The target is Inhibitor I9 domain-containing protein from Bacillales, possibly a single domain of it.

Target sequence: MQSQIYIDPKIDIASDEYIGIIIEFKIKPAKTAVATCISNLTIEQAKQQVETSHQTFQMELKQLEESLIEYFIINTYKDSFNGVSMRLKGNTVQRLLLSTVIKAIYKTDEMNLPKKPGDTRY

Starting binder sequence: SKFNPNKFFRRMDKALDELLKKAEKEGSEEGYKEVEQLYDKYMAEFRRRLEEAQEEEEEEEEED

This is the structural model for those sequences.
């Protein structure tokens, strides 16, 4: 199942340097999802779809860890944006193309992403 | 100071919450379409601001 994951062309996929990215998941946030499928989806069901996106992504990240790839999750977004922000080396971004939940990957230039350096993942 | 995605998403959250509450109160299909359209508008602006790379003055900073 090949997805058409958008990768921001500003990401240097050959670089050995860490970059910040924002990942948009395929599932719409709950508020928007209920507006799109109002007759068949409750807000609680839509929130569960968002939670499932994040759970699946965490399993995908575990596969990166098994390949010894370092990454750092900076923020998790579940409200009106469904996705995460993270740091990893540019040359590892292509590994994310195996994801089943990612819709798009955007580069964030040097920004002061709110880094709560949850140093729990390298 | 540059584009701050977290602050952008917080403003987006508030706007969508208000519009969704209005749509729910009215019970109208048109109101729900407005919510979806507003989401699409915010996502397009988000992508545009990231592509501009930063000339952004609104960054107010940090997350909560």
């Amino acid at each position: 199942m090949q997805s058409q994951i958008y990768i921001d062309p500003k990401i240097d996929i050959a670089s050995d340097e860490y970059i910040g990215i924002i990942i948009e998941f395929k599932i719409k946030p709950a508020k928007t999802a209920v507006a799109t499928c109002i007759s068949n989806l409750t807000i609680e069901q839509a929130k569960q779809q968002v939670e499932t996106s994040h759970q699946t992504f965490q399993m995908e990240l575990k596969q990166l860890e098994e390949s010894l790839i370092e990454y750092f999750i900076i923020n998790t977004y579940k409200d009106s944006f469904n996705g995460v922000s993270m740091r990893l080396k540019g040359n590892t971004v292509q590994r994310l193309l195996l994801s089943t939940v990612i819709k798009a990957i955007y580069k964030t230039d040097e920004m002061n992403l709110p880094k709560k350096p949850g140093d729990t993942r390298y | 100071s540059k584009f701050n995605p977290n602050k952008f998403f917080r403003r987006m959250d508030k706007a969508l919450d208000e519009l969704l509450k209005k749509a729910e109160k009215e019970g109208s299909e048109e109101g729900y379409k407005e919510v979806e359209q507003l989401y699409d508008k915010y996502m397009a602006e988000f992508r545009r601001r990231l592509e501009e790379a930063q000339e952004e003055e609104e960054e107010e900073e940090e997350e909560d």

All structures and binding effects here are computed estimates that only experiments could confirm.

## Variant 1

Q: In the starting binder, the first reference, D13 on helix 1 hydrogen-bonds to target S80 and lies against the like-charged target D79. Binder loop residue E63 has no lasting contact. Which way is D13→H + E63→V predicted to shift affinity?

A: Downward; affinity likely drops. H13 still touches both target residues but makes no hydrogen bonds, which probably costs more than easing the charge repulsion gains.

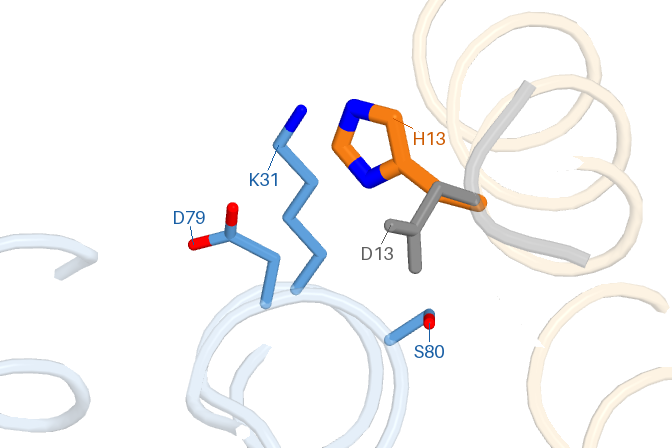
D13→H with the old side chain in gray, the new one in orange, and target K31, D79 and S80 in blue. The close-ups each come from a single predicted structure, whose polar contacts are dashed; the text follows the consensus of the predictions, so the two can differ.

## Variant 2

Q: Binder L19 on helix 1 has no regular partner, while E36 on helix 2 forms a salt bridge with target K28. How would L19→T + E36→V change the modelled interaction?

A: It would be expected to strengthen it, and this becomes the reference. V36 rests against target A35 and T36. That patch may suit a compact nonpolar side chain, though T19 could also contribute.

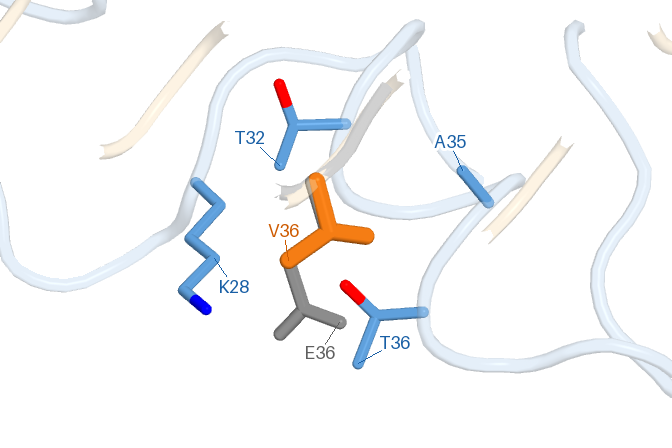
E36→V beside target K28, T32, A35 and T36.

## Variant 3

Q: On binder helix 1, N6 hydrogen-bonds to target Y77 and L20 leans on target K31. If N6→W + L20→E were the only difference from the reference, would binding remain the same?

A: Yes, predicted binding stays about the same, and neither edit is kept. W6 lies against Y77 and E20 still meets K31, so the new contacts may simply be worth as much as the old.

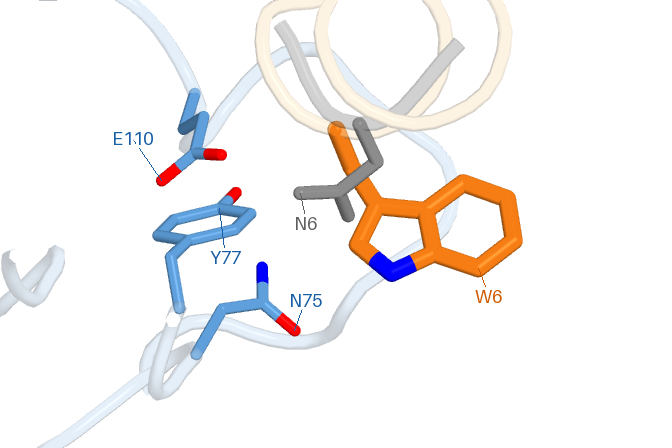
N6→W with target N75, Y77 and E110.

## Variant 4

Q: Binder loop residue N4 grazes target N112, and Y39 on helix 2 sits against target P29 and T32. Is binding better after N4→R + Y39→L, or not?

A: Not. It is predicted to be far worse. R4 finds no stable partner, L39 reaches only T32, and hydrogen bonds to target S80 and K107 disappear elsewhere. Leucine may be too small to replace the ring, although its effect is not isolated.

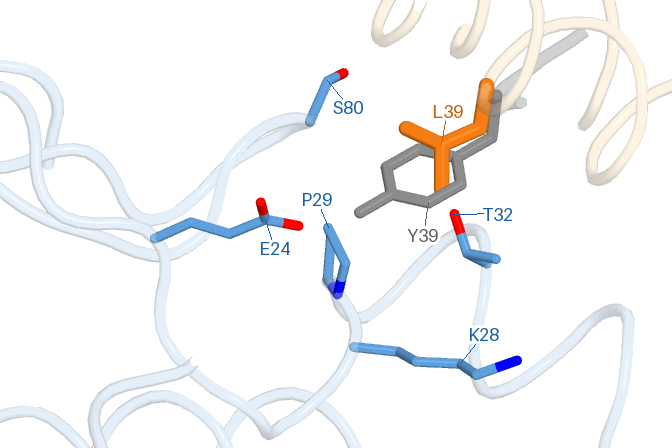
Y39→L among target E24, K28, P29, T32 and S80.

## Variant 5

Q: The backbone of binder loop residue F3 hydrogen-bonds to target N112, D17 on helix 1 forms a salt bridge with target K31, and R47 on helix 2 touches target Y106. Predict the direction in which F3→Y + D17→N + R47→K shifts affinity.

A: Downward; computed affinity drops sharply. Y3 loses the backbone bond, N17 hydrogen-bonds to K31, and K47 adds a hydrogen bond to Y106. Giving up the charge pair with K31 is one plausible cause.

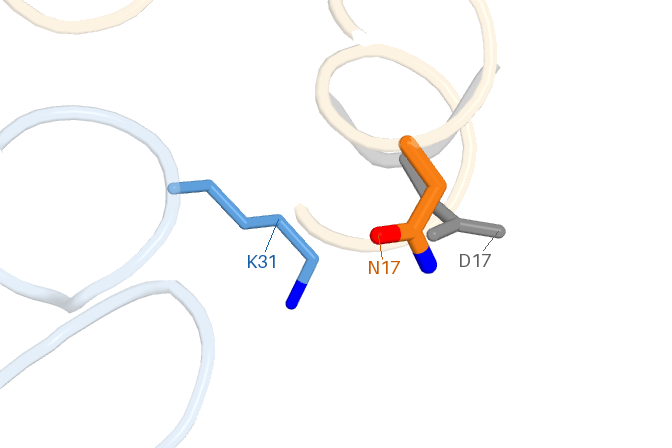
D17→N next to target K31.

## Variant 6

Q: Binder F3 bonds through its backbone to target N112. On helix 2, L50 contacts target Y106, while Q54 touches target K10 and hydrogen-bonds to target D8 and the K107 backbone. How would F3→L + L50→F + Q54→E change the interaction?

A: It would weaken it greatly, by prediction. L3 only brushes target E110, F50 moves to target T108, and E54 disengages. The acidic D8 may repel glutamate, but all three positions give up contacts.

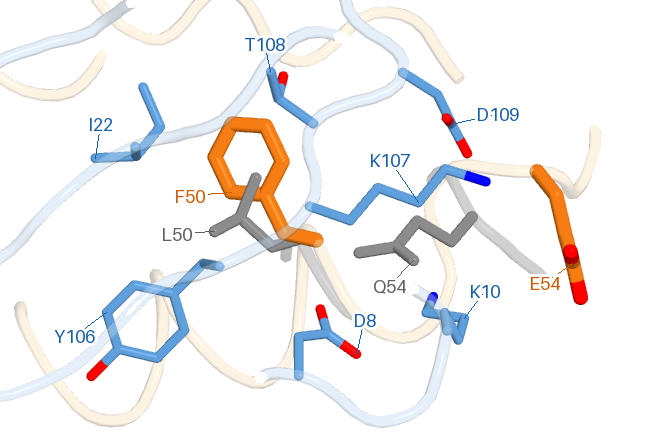
L50→F + Q54→E with target D8, K10, Y106, K107 and T108.

## Variant 7

Q: Binder N4 skims target N112, N6 hydrogen-bonds to target Y77, and Q54 engages target D8, K10 and K107. If N4→S + N6→W + Q54→N were the only difference, would binding remain the same?

A: No, it is predicted to increase, making this the reference. S4 has no persistent contact, W6 rests on Y77, and N54 keeps the bond to the K107 backbone. The contacts do not clearly explain the gain, and W6 brought no net benefit alongside E20 in variant 3.

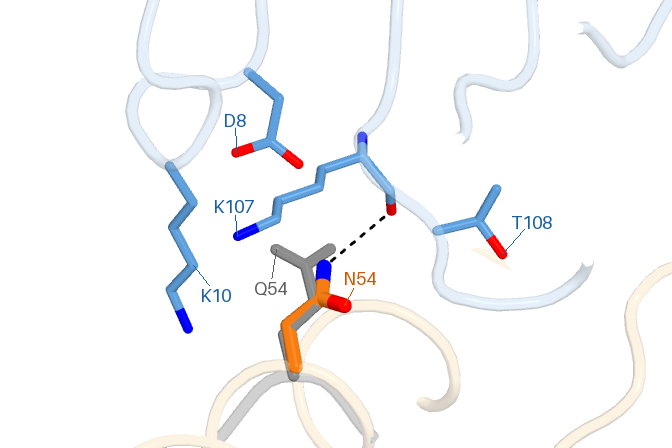
Q54→N near target D8, K10, K107 and T108.

## Variant 8

Q: Binder W6 lies on target Y77. Binder R47 pairs with target E24, hydrogen-bonds to target Y106 and sits near the positive target K103. Is binding better after W6→I + R47→Y, or not?

A: Not. Modelled binding is worse. I6 touches target N75 and Y77, while Y47 contacts Y106 and hydrogen-bonds to E24. Losing the salt bridge may matter, as may binder D13's reduced bonding to target S80.

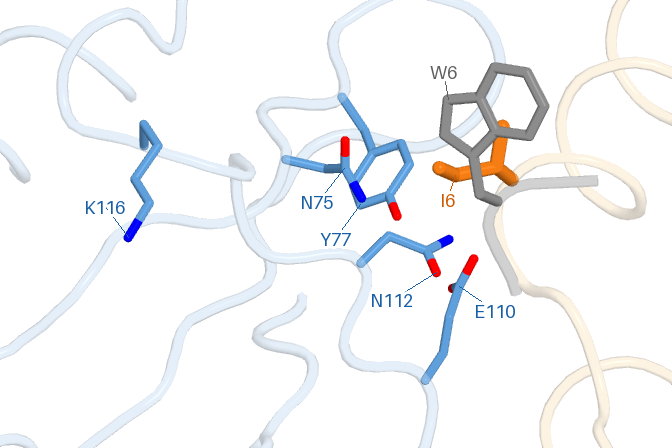
W6→I with target N75, Y77, E110, N112 and K116.

## Variant 9

Q: Binder W6 and F9, both on helix 1, share target Y77. F9 also meets target F81 and bonds through its backbone to target S80. Predict how W6→R + F9→Y shifts affinity.

A: Steeply downward, in the prediction. No reliable bound arrangement emerges, so the new contacts are unknown. An added charge and hydroxyl may be poorly tolerated against this aromatic patch.

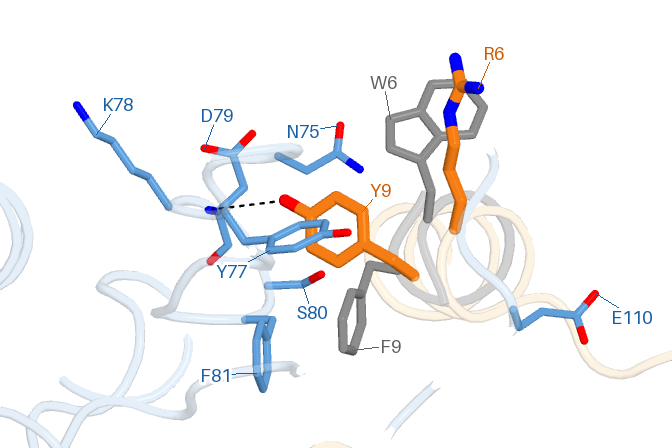
W6→R + F9→Y around target N75, Y77, S80 and F81.

## Variant 10

Q: Binder D13 hydrogen-bonds to target S80 beside target D79, and E55 on helix 2 just reaches target K10. How would D13→L + E55→P change the interaction?

A: It would be expected to weaken it. The binder shifts, with L13 against target Y77, S80 and F81, binder W6 off Y77, and P55 unengaged. Leucine's side chain cannot hydrogen-bond and proline tends to disrupt helices, so either could be responsible.

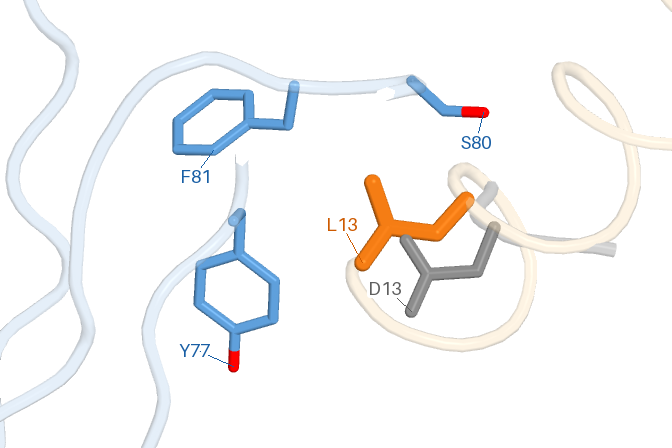
D13→L near target Y77, S80 and F81, with the old binder laid onto the new pose.

## Variant 11

Q: On binder helix 2, F46 nestles against target I22 and Y106, and E57 lies near the like-charged target D109. With F46→Y + E57→D as the only difference, would binding remain the same?

A: No, predicted binding would decrease greatly. The binder cannot be placed with confidence, so any explanation is tentative. Burying a hydroxyl beside the nonpolar I22 could be costly.

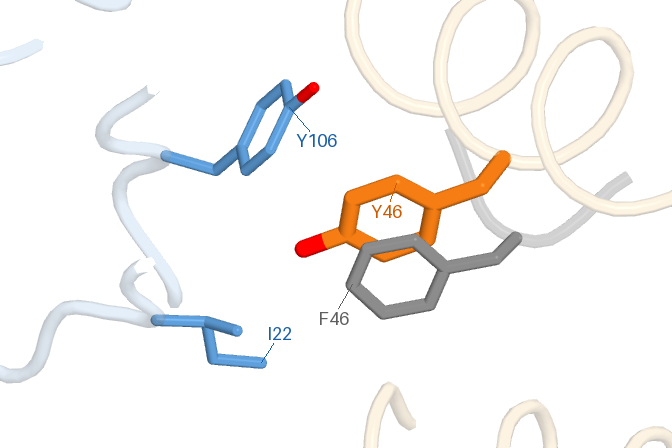
F46→Y beside target I22 and Y106.

## Variant 12

Q: Binder W6 contacts target Y77, and V36 contacts target A35 and T36. Is binding better after W6→N + V36→E, or not?

A: Not. It is computed to be worse. N6 regains its hydrogen bond to Y77, and E36 its salt bridge with target K28, while leaving A35. Nonpolar contact seems more valuable at one or both sites, in line with variant 2.

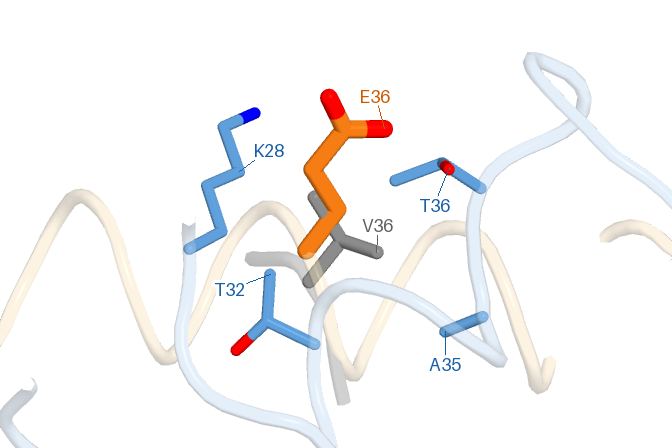
V36→E with target K28, T32, A35 and T36.

## Variant 13

Q: Binder L20 rests on target K31, and V35 on helix 2 rests on target A35. Predict the direction in which L20→D + V35→A shifts affinity.

A: Downward; predicted affinity drops. D20 forms a salt bridge with K31, and the binder's new alanine touches K31 instead of target A35. Since glutamate at position 20 appears tolerated in variant 3, shorter side chains are a likelier cause than the added charge.

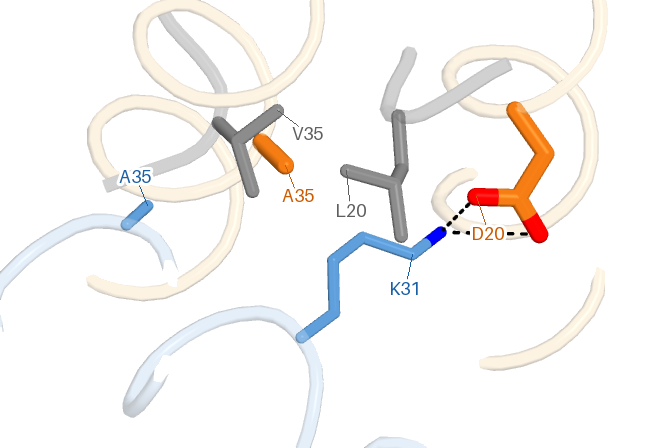
L20→D + V35→A near target K31 and A35.

## Variant 14

Q: Binder M12 and L16 on helix 1 both press on target S80, while E57 neighbors target D109. How would M12→Y + L16→Y + E57→H change the interaction?

A: It would greatly weaken the modelled interaction. Y16 gains hydrogen bonds to target T32, but Y12 scarcely reaches S80 and H57 has no settled partner. Binder F9 and D13 lose their backbone bonds to S80, suggesting that the bulky rings disturb the fit there.

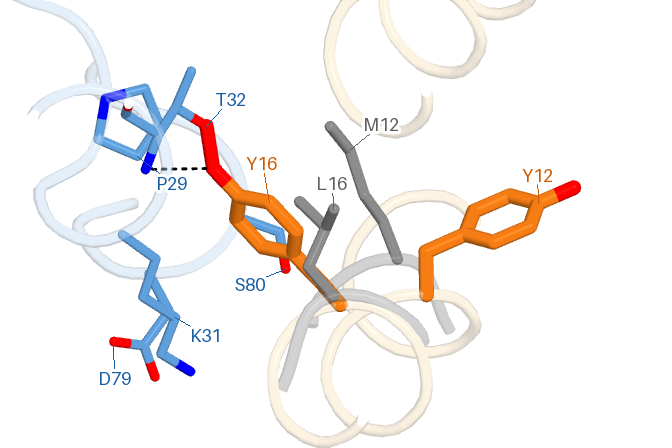
M12→Y + L16→Y among target P29, K31, T32, D79 and S80.

## Variant 15

Q: Binder F9 touches target Y77 and F81, both F9 and D13 hydrogen-bond to target S80, and E57 sits near target D109. If F9→I + D13→E + E57→H were the only difference, would binding remain the same?

A: No, a large decrease is predicted. I9 keeps both aromatic partners and H57 touches D109, but neither I9 nor E13 hydrogen-bonds to S80. That network probably depends on side-chain shape and length, since keeping the negative charge does not preserve it.

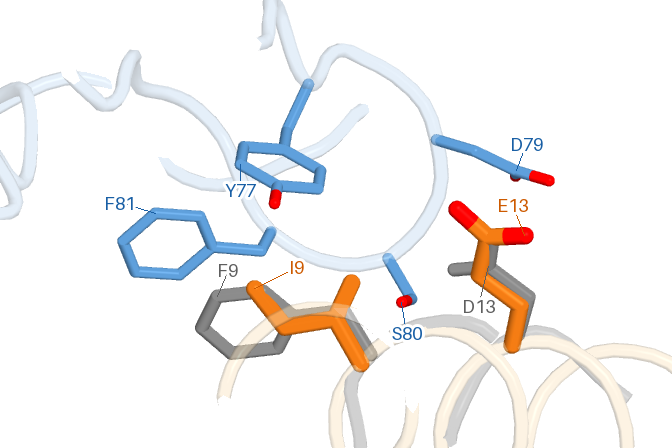
F9→I + D13→E with target Y77, D79, S80 and F81.

## Variant 16

Q: In the current reference, binder F3 has no lasting contact and W6 lies on target Y77. Is binding better after F3→Y + W6→V, or not?

A: Not. Predicted binding is much worse. V6 only skims target N75, Y77 and E110, and Y3 stays unengaged. Valine may be too short to cover Y77 and cannot hydrogen-bond as asparagine does, though F3→Y also features in variant 5's large loss.

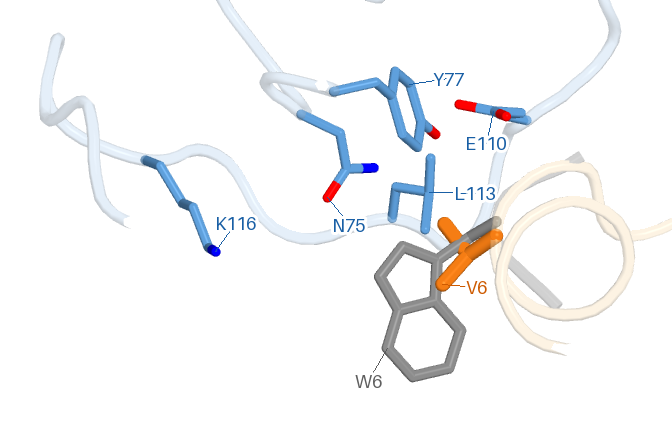
W6→V near target N75, Y77, E110, L113 and K116.

## Variant 17

Q: Binder P5 on helix 1 meets target I22 and E110, and M43 on helix 2 meets target F81. Predict which way P5→R + M43→W shifts affinity.

A: Downward; expected affinity falls a long way. R5 adds bonds to target T108 and E110, and W43 to target E24. However, binder W6 leaves target Y77 and D13 loses its backbone bond to target S80, so the larger residues may unseat helix 1.

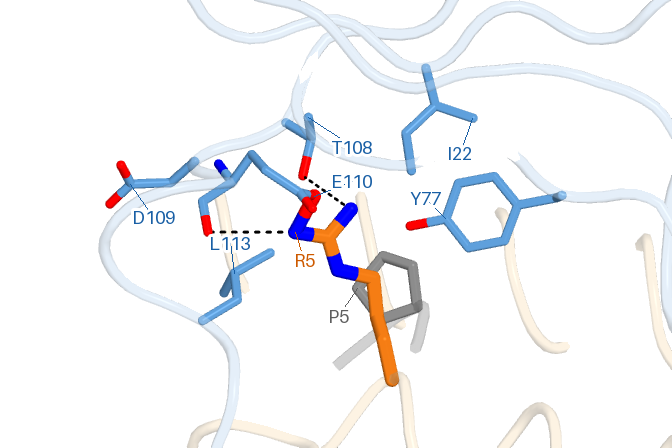
P5→R with target I22, Y77, T108, D109 and E110.

## Variant 18

Q: On binder helix 2, E57 is near target D109 and E59 has no regular partner. How would E57→A + E59→A change the interaction?

A: It is predicted to strengthen it, and this becomes the reference. A57 settles against D109, A59 stays free, and binder E58 gains a salt bridge with target K10. Relief of charge repulsion is a plausible reason. Histidine also removes that charge in variants 14 and 15, where the accompanying edits may mask any benefit.

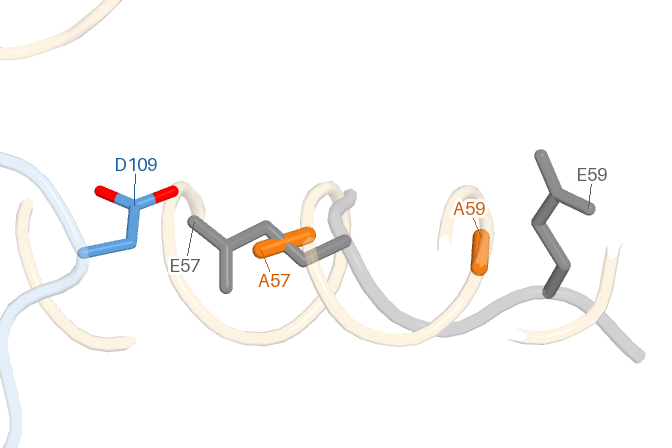
E57→A + E59→A with target D109.

## Variant 19

Q: Binder L20 touches target K31, while D40 on helix 2 has no stable contact. If L20→E + D40→E were the only difference, would binding remain the same?

A: Yes, computed binding is about the same, and the reference stands. E20 still lies against K31, E40 pairs with target K28, and binder A57 leaves target D109. These changes may offset each other, or the salt bridge may add little.

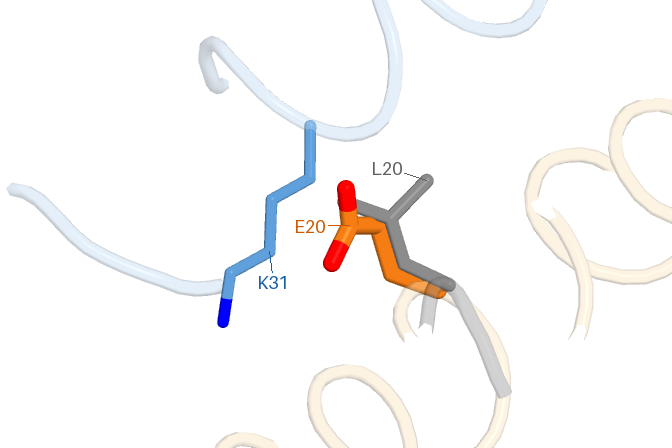
L20→E beside target K31.

## What the target wants

The best design is variant 18, predicted to bind far better than the start. It carries N4→S + N6→W + L19→T + E36→V + Q54→N + E57→A + E59→A.

Final binder sequence: SKFSPWKFFRRMDKALDETLKKAEKEGSEEGYKEVVQLYDKYMAEFRRRLEEANEEAEAEEEED

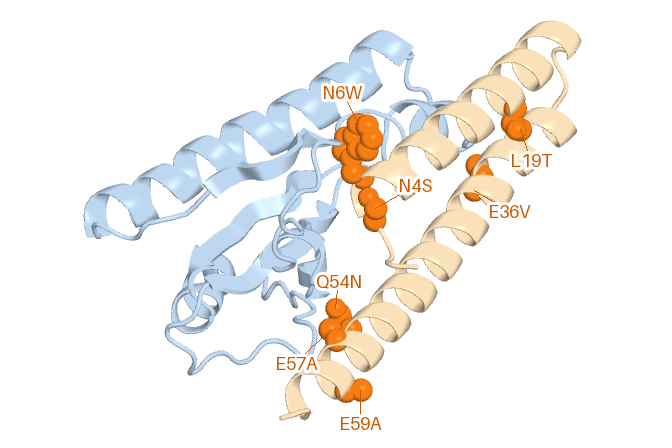
The whole final complex, with the target pale blue, the binder pale orange and side chains that differ from the start as orange spheres.

Every variant combines edits, so preferences at single positions are inferences. On binder helix 1, the predictions favor D13 hydrogen-bonded to target S80, flanked by the nonpolar M12 and L16. They also favor aromatic W6 and F9 on target Y77, compact P5 against target I22, and acidic D17 opposite target K31. Position 20 accepts leucine or glutamate.

On helix 2, they favor valines at 35 and 36 against target A35, the Y39 ring across target P29 and T32, and nonpolar M43, F46 and L50 over target F81, I22 and Y106, with R47 alongside. Farther along, neutral N54 suits the target K107 backbone, and small, uncharged A57 suits target D109.

The predictions disfavor designs that disturb the bonds to target S80, add hydroxyls to the binder's phenylalanines at 3, 9 or 46, enlarge residues 5, 12, 16 or 43, or shrink residues 35 or 39. An extra salt bridge or hydrogen bond does not reliably help when existing close contacts are lost in exchange.